# Antibody substitutions at the surface of a Thermoproteus zinc finger protein

An arginine on one helix of a zinc finger protein from Thermoproteus met the starting antibody Fv through both backbone hydrogen bonds and a salt bridge. The surrounding site included a short stretch of strand and a second helix bearing acidic and hydrophobic side chains. All structures and binding outcomes here were computed, not measured.

Target sequence: MIVFQTDFKCPRCGRLLTFVEDDSAIWLGCDHCLRYVKIDRRGVRRYWNYVQHRVLWRDLLRDLYESFELAVVS

Starting design: VH: QVQLVESGAEVKKPGSSVKVSCKASGGSSSSPISSWVRQAPGQGPEWMGGIAELVDLTKYAPKFQGRVTITADDFAGTVYMELSSLRSEDTAMYYCAKRRYLGNNFTLDVWGKGTTVTVSS VL: QSVLTQPPSVSAAPGQKVTISCSGSSSDIEKAYISWYQQLPGTAPKLLIYDNSERPSGIPDRFSGSKSGTSATLGITGLQTGDEADYYCGTADSSNKLIYVFGGGTKLTVL

Structure prediction before any mutation:
């Protein structure tokens, strides 16, 4: 299990969002507002770069943040 | 650079359905947030609906609620729009577009070239 | 649901300036972040302005955007014949950003 605080701010309260990763899933969310978005870890394949032979984690986090914005701020 | 290609033009009879696909290409992942927009001849663009794939969120414009279905093919970068109970006034150019959070809101950053759906007897 | 109103047409001579307005209810525009799209004849719309006044890379600075009160404005200076197009304002819905709304459009003629 990997857990760290990101540089993305919660749109509701302004606190930094927490990233969580385990064997099955990835989450991004606000520990204060108790709101999270979740993806199946297999979805990481969407972000595989065949030229650089690595996962584009920055793109994944950006997309997850934008999805958090849609899910929380409504 | 992401490019969006809609499926080919279609001619349909009234009362039938059409399903248009939109495939993203260009070697890197495309935004998982999409919209479908149509434009009848001589008219402005009309937002039909959108999908946020990562959170399974779909919204439709009230005008199309009940007739439109927007789906995505997992993480393959393909999005679909199906419009049922077609009428002659559904004759239009249909665009897919990808949304991006730019500044303080979501814009339609990347547009496909569009595909024509013609409804005639 | 928000409604965005634009004049149906505007015109000006080459080299001149034109403005295109996008109006709505005060609550719809005051809190909105307006984008502008250019649609050249026979092509798909292209993002021209976002976040009321920001230009994407590749958009020349003779295109400008502003917002005041219940109105947003697209300005085009140094008009060229190639600017002859339809122009649309648009914004995400304030309560649900997945929902989107366009203005009715403005046809720019360069005479």
């Amino acid at each position: 299990m990997i857990v760290f605080q990101t540089d993305f701010k919660c749109p509701r309260c302004g606190r930094l969002l927490t990233f969580v990763e385990d064997d099955s899933a990835i989450w991004l969310g606000c520990d204060h507002c108790l709101r999270y978005v979740k993806i199946d870890r297999r979805g990481v394949r969407r972000y595989w770069n065949y030229v650089q032979h690595r996962v584009l984690w920055r793109d994944l986090l950006r997309d997850l943040y934008e999805s958090f914005e849609l899910a929380v701020v409504s | 650079q992401v490019q969006l290609v809609e499926s080919g033009a279609e001619v349909k009879k009234p009362g039938s359905s059409v399903k248009v696909s939109c495939k993203a290409s260009g070697g890197s992942s495309s935004s998982p947030i999409s919209s479908w927009v149509r434009q009848a001849p001589g008219q402005g663009p009309e937002w039909m609906g959108g999908i946020a794939e990562l959170v399974d969120l779909t919204k439709y414009a009230p005008k199309f609620q009940g007739r439109v279905t927007i789906t995505a093919d997992d993480f393959a970068g393909t999005v679909y729009m199906e419009l049922s109970s077609l009428r002659s006034e559904d004759t239009a150019m249909y665009y897919c577009a990808k949304r991006r959070y730019l500044g303080n809101n979501f814009t339609l950053d990347v547009w496909g070239k569009g595909t024509t759906v013609t409804v005639s007897s | 649901q928000s409604v965005l109103t634009q004049p149906p047409s505007v015109s000006a001579a080459p080299g001149q300036k034109v403005t295109i307005s996008c109006s709505g209810s005060s609550s719809d525009i005051e809190k909105a972040y307006i984008s502008w799209y250019q649609q050249l004849p026979g092509t798909a719309p292209k993002l021209l302005i976002y976040d009321n006044s920001e230009r994407p890379s590749g958009i020349p600075d003779r295109f400008s955007g502003s917002k005041s009160g219940t109105s947003a404005t697209l300005g085009i200076t140094g008009l060229q014949t190639g600017d002859e197009a339809d122009y649309y304002c648009g914004t995400a819905d304030s309560s649900n950003k997945l929902i989107y709304v366009f203005g009715g459009g403005t046809k720019l003629t360069v005479l």

Numbering runs sequentially along each chain, rather than by an antibody scheme, and binder residues are marked heavy or light. Each variant was compared with the parent, the best design up to that point.

## Heavy P32->E

Heavy P32->E was predicted to bind far worse. The CDR-H1 proline had rested against target D63, whereas the glutamate found no lasting partner. The pose shifted, and although new contacts formed, heavy S30 lost its backbone hydrogen bond to target R46. Placing an acid beside an aspartate, or loosening the loop, may have been responsible.

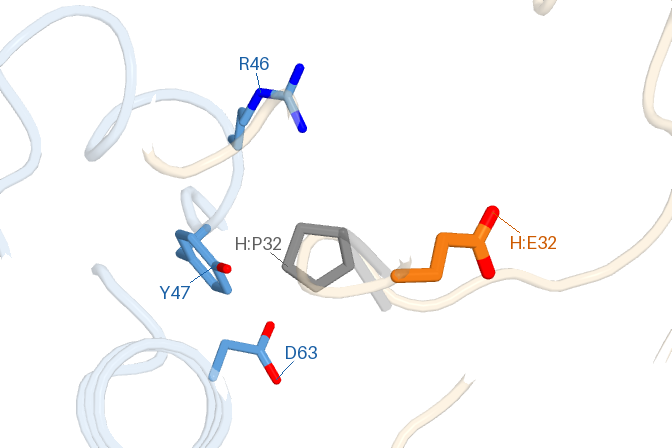
Heavy P32->E near target R46, Y47 and D63, with the old side chain in gray, the new one in orange and target residues in blue. Dashes in these pictures mark polar contacts in a single prediction; a bond that most other predictions lack is treated as absent in the text.

## Heavy S31->V/V55->S

Heavy S31->V/V55->S gave a large predicted loss. Heavy S31 in CDR-H1 had made a backbone hydrogen bond to target R46, and heavy V55 in CDR-H2 had lain against target V37 and S67. The variant could not be placed reliably on the target, and neither substitution could be blamed individually.

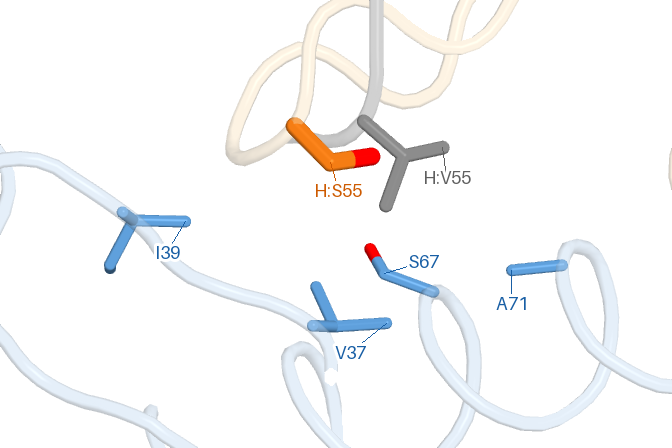
Heavy V55->S with target V37, I39, S67 and A71.

## Light K97->L

Light K97->L left predicted binding essentially unchanged. This CDR-L3 position exchanged a salt bridge with target E69 for hydrophobic contact with target V73, while heavy A52 settled against target L70. The new packing may have offset the lost charge pair. The starting design remained the parent.

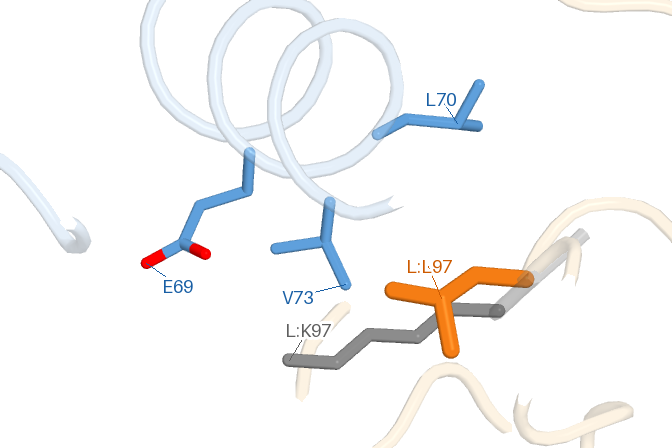
Light K97->L with target E69, L70 and V73.

## Heavy L54->Y

Heavy L54->Y was predicted to bind better and became the parent. The CDR-H2 leucine had touched target I39 and D63. Tyrosine packed against target K38, I39 and L64, hydrogen-bonded to R46 and Y47, and paired its backbone with that of K38 in the strand.

Some neighboring contacts were lost, but heavy E53 and heavy D74 gained backbone hydrogen bonds to target S67 and R46, respectively. A ring tipped with a hydroxyl appeared well suited to a place where greasy surfaces lay beside polar groups.

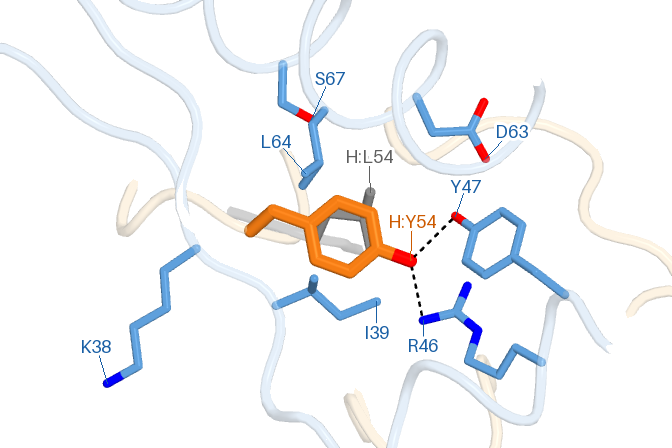
Heavy L54->Y among target K38, I39, R46, Y47, D63, L64 and S67.

## Heavy E53->N

With heavy E53->N, predicted binding was reduced. The asparagine in CDR-H2 retained the backbone hydrogen bond to target S67 but lost the salt bridge to R46. Since no other contact changed, the likeliest explanation was that the arginine needed a negatively charged partner within reach.

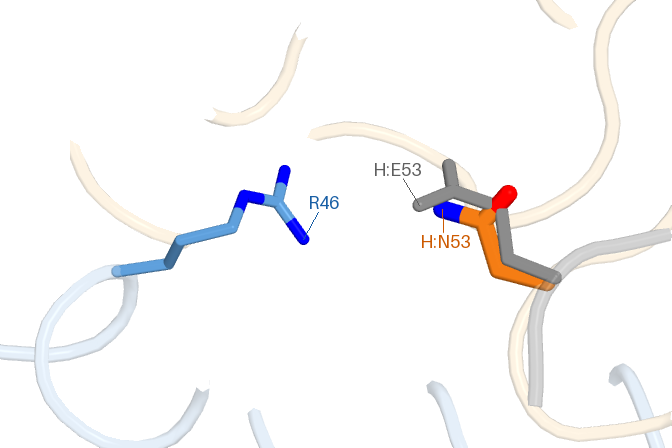
Heavy E53->N beside target R46.

## Heavy V55->A/Y101->P

Heavy V55->A/Y101->P came out ahead in the prediction, and both substitutions were carried forward. Heavy V55 had packed against target V37 and A71, while alanine only grazed these residues and S67. In CDR-H3, tyrosine against target E69 gave way to proline against E66. Heavy Y54 also gained contact with target D63, although heavy E53 and heavy D74 lost their recent hydrogen bonds.

A smaller side chain may have let CDR-H2 settle, or proline may have stiffened CDR-H3. The paired change could not distinguish these possibilities.

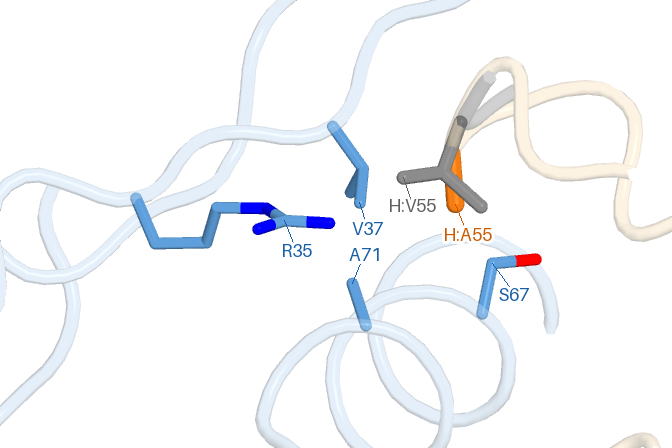
Heavy V55->A with target R35, V37, S67 and A71.

## Light K97->M

Light K97->M was expected to hurt binding severely. In this parent the lysine only brushed target L70, yet the methionine variant had no dependable pose. The contacts did not explain this, particularly as leucine had been tolerated here in the starting design.

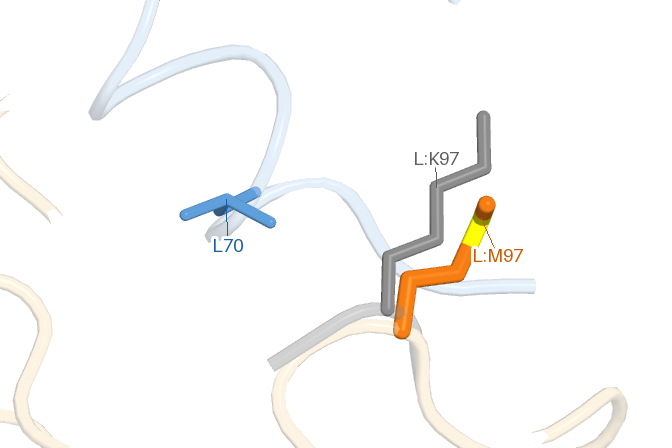
Light K97->M near target L70, with the variant laid onto the parent's pose.

## Heavy A52->F

Heavy A52->F fell far behind in the prediction. The CDR-H2 alanine had made slight contact with target L70, and with phenylalanine no convincing complex emerged. A nearby leucine can invite a larger hydrophobic partner, but there was probably too little room for a ring.

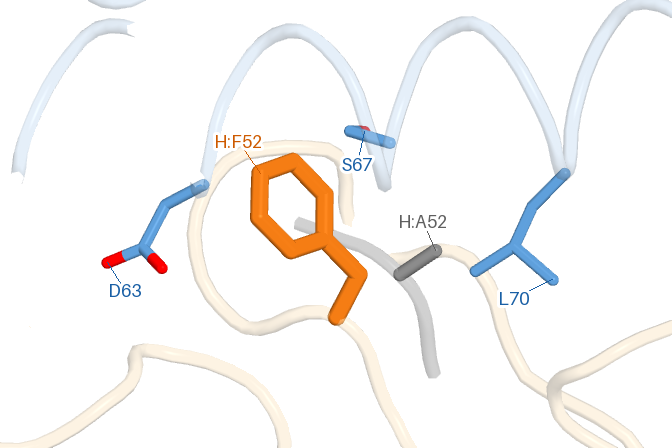
Heavy A52->F with target D63, S67 and L70.

## Heavy E53->Q/R100->Q

Heavy E53->Q/R100->Q was predicted to bind much worse. Glutamine at heavy 53 gave up the salt bridge to target R46 and merely skimmed R46 and S67. Heavy R100 in CDR-H3 had formed salt bridges with target D63 and E66, close to the like charge of R62, but its replacement held no contact. Heavy F106 also left target E69. The result agreed with the earlier cost of neutralizing heavy E53, without revealing each substitution's share.

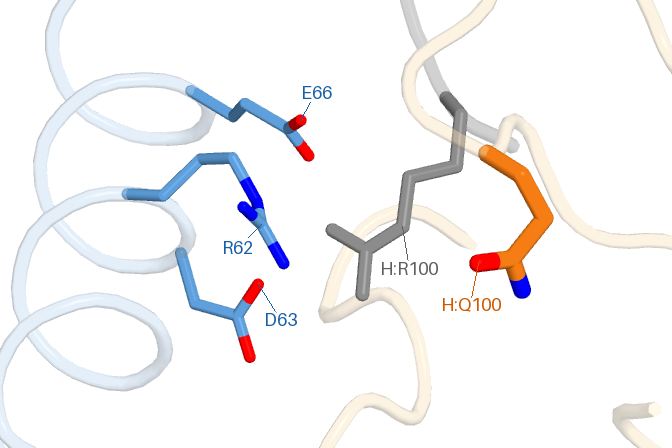
Heavy R100->Q with target R62, D63 and E66.

## Light S95->L

Light S95->L made no appreciable difference to predicted binding. Serine and leucine alike sat at the edge of contact with target S74, the last residue of the chain, while heavy L57 gained packing against target A71. This CDR-L3 position seemed too peripheral to reward a hydrophobic side chain, and the parent was kept.

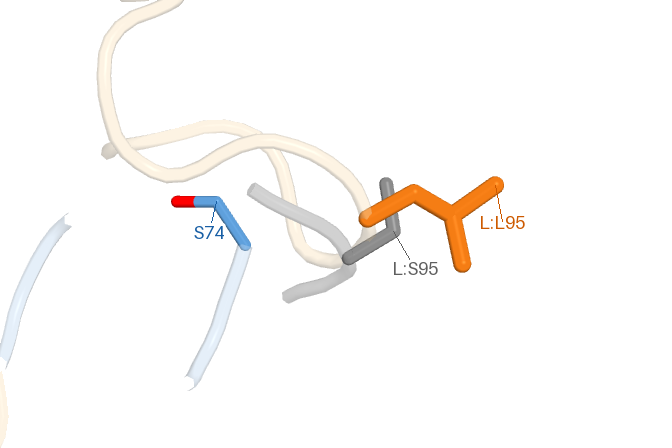
Light S95->L beside target S74.

## Heavy Y54->W

Heavy Y54->W produced a large predicted loss. Tryptophan packed against target I39, Y47, D63, L64 and S67, but lacked the tyrosine's hydrogen bonds to R46 and Y47 and its backbone pairing with K38. More aromatic surface apparently could not replace well-placed polar interactions.

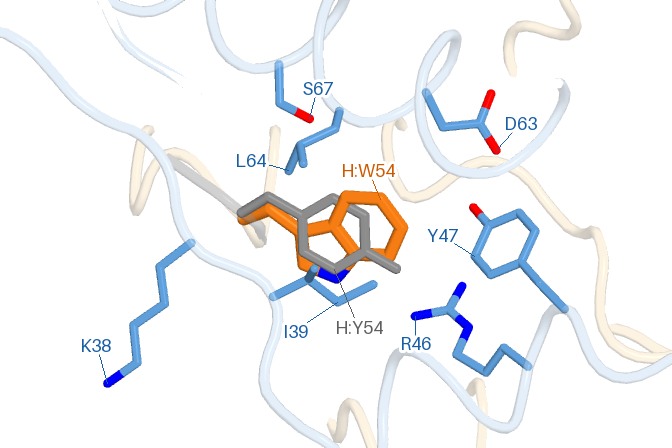
Heavy Y54->W among target K38, I39, R46, Y47, D63, L64 and S67.

## Heavy R100->N

After heavy R100->N, predicted binding was about the same, so the parent stayed. The salt bridges to target D63 and E66 disappeared, but so did the close approach to positively charged R62. Heavy S30 regained its backbone hydrogen bond to target R46, and heavy F106 lost contact with E69.

Attraction and repulsion at the arginine may have roughly cancelled. This cast suspicion on heavy E53->Q in the earlier pair, although glutamine at heavy 100 was never tested alone.

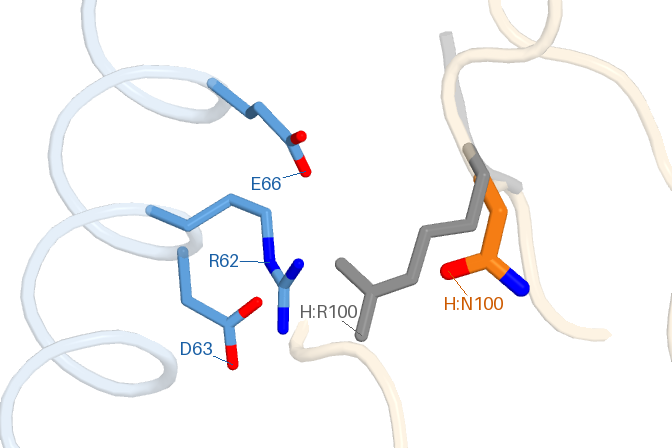
Heavy R100->N with target R62, D63 and E66.

## Heavy A55->L

Heavy A55->L was predicted to bind far worse. Alanine had fitted lightly against target V37, S67 and A71, whereas the leucine variant yielded no trustworthy pose. Since valine and alanine had both been accommodated, leucine probably exceeded the space between the target's strand and helix.

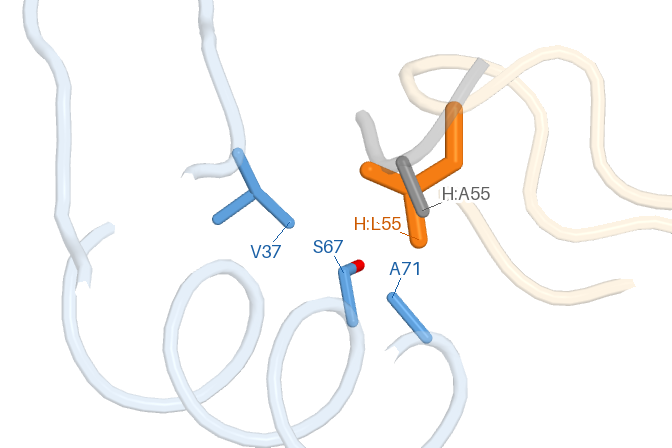
Heavy A55->L with target V37, S67 and A71.

## Heavy T107->V

Heavy T107->V brought a predicted gain and joined the parent. Neither side chain at this CDR-H3 position held a contact with the target. Elsewhere, heavy S30 formed its backbone hydrogen bond to target R46 and light L98 packed against L70, although heavy K98 also approached the like charge of R46. Exchanging a hydroxyl for a methyl group may have adjusted the loop's packing, but any such effect was indirect.

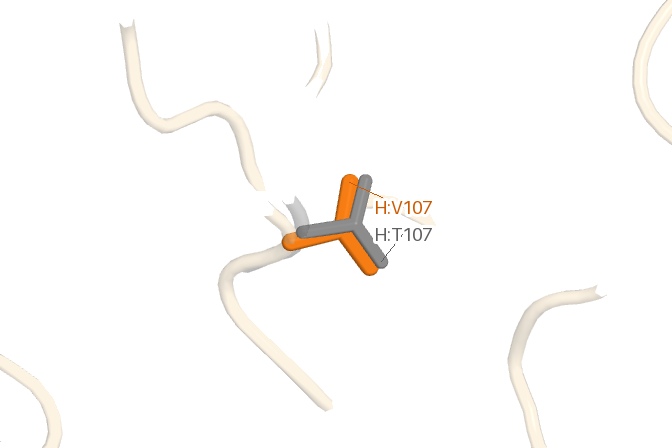
Heavy T107->V, with no target residue close enough to be drawn.

## Heavy F106->R

Heavy F106->R came out behind in the prediction. The CDR-H3 phenylalanine had covered target E69 and L70. Arginine formed a salt bridge with E69 but abandoned that packing, while heavy R100 lost its salt bridge to target E66 and light K97 its backbone hydrogen bond to target S74. The new charge pair seemed a poor exchange for a ring against the helix.

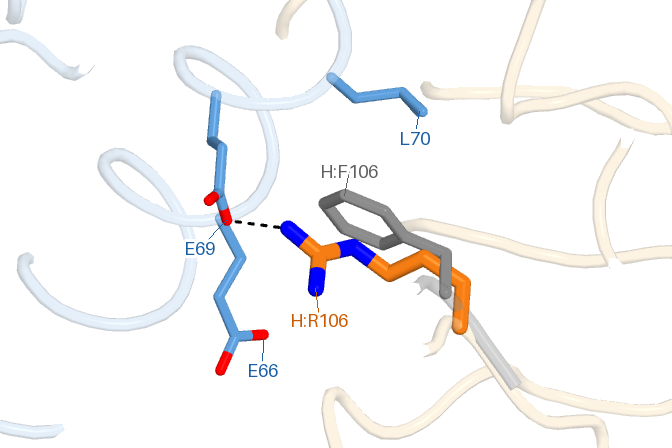
Heavy F106->R with target E66, E69 and L70.

## Heavy Y54->H

With heavy Y54->H, predicted binding was sharply reduced. Histidine preserved the backbone pairing with target K38, added another hydrogen bond to that backbone, and packed against K38, I39, L64 and S67. However, the hydrogen bonds to target R46 and Y47 vanished, along with packing against Y47 and D63 and the bond from heavy S30 to R46. As with tryptophan, the missing hydroxyl offered the simplest explanation.

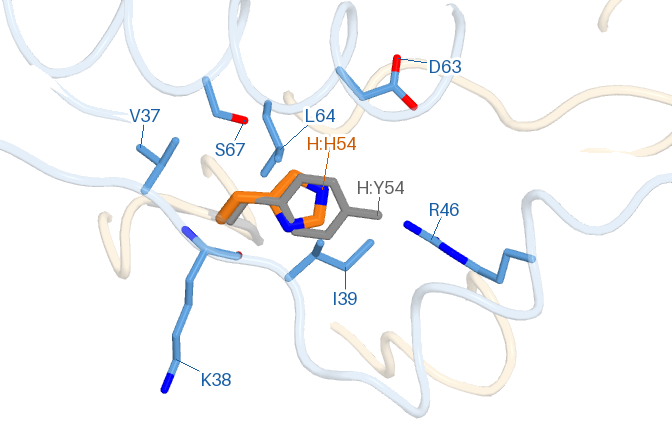
Heavy Y54->H among target V37, K38, I39, R46, D63, L64 and S67.

## Heavy L57->N

Heavy L57->N was expected to hurt binding. The CDR-H2 leucine had only a glancing contact with target L70, and asparagine kept none. Heavy F106 gained contact with target E66, but light L98 left L70 and heavy A55 lost a backbone hydrogen bond to target R35. The leucine may have supported the surrounding interface more than its own contact suggested.

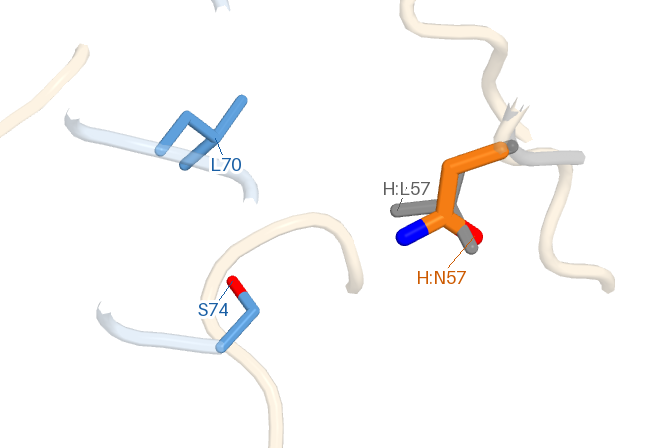
Heavy L57->N with target L70 and S74.

## The final design

The best design carried heavy L54->Y/V55->A/Y101->P/T107->V and an unchanged light chain. It was predicted to bind far better than the start, with a confidently modelled interface.

Final design: VH: QVQLVESGAEVKKPGSSVKVSCKASGGSSSSPISSWVRQAPGQGPEWMGGIAEYADLTKYAPKFQGRVTITADDFAGTVYMELSSLRSEDTAMYYCAKRRPLGNNFVLDVWGKGTTVTVSS VL: QSVLTQPPSVSAAPGQKVTISCSGSSSDIEKAYISWYQQLPGTAPKLLIYDNSERPSGIPDRFSGSKSGTSATLGITGLQTGDEADYYCGTADSSNKLIYVFGGGTKLTVL

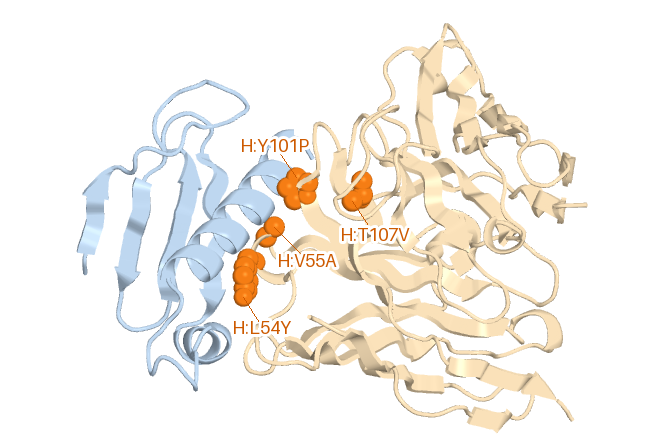
The whole final complex, with the target in pale blue, the binder in pale orange and side chains that differ from the start as orange spheres.

## What this target wants from a binder

The predictions favored tyrosine at heavy 54, packed among target K38, I39, D63 and L64 and hydrogen-bonded to R46 and Y47. Beside it, they favored glutamate at heavy 53 to pair with target R46. Around target L70 they favored a hydrophobic surface, with phenylalanine at heavy 106 and leucine at heavy 57, accompanied in the model by heavy I33 and light L98.

Small side chains suited heavy 52 and 55, and proline suited heavy 32. Valine at heavy 107 appeared to help indirectly, while proline at heavy 101 was supported only together with alanine at heavy 55. Salt bridges from heavy R100, and from light K97 in the starting design, could be given up with little predicted cost in some variants, though methionine at light 97 fared badly.

The changes to avoid, according to the predictions, were bulk at heavy 52 or 55, tryptophan or histidine at heavy 54, loss of the charge at heavy 53, an acid at heavy 32 beside target D63, and polar replacements for the hydrophobic residues facing target L70.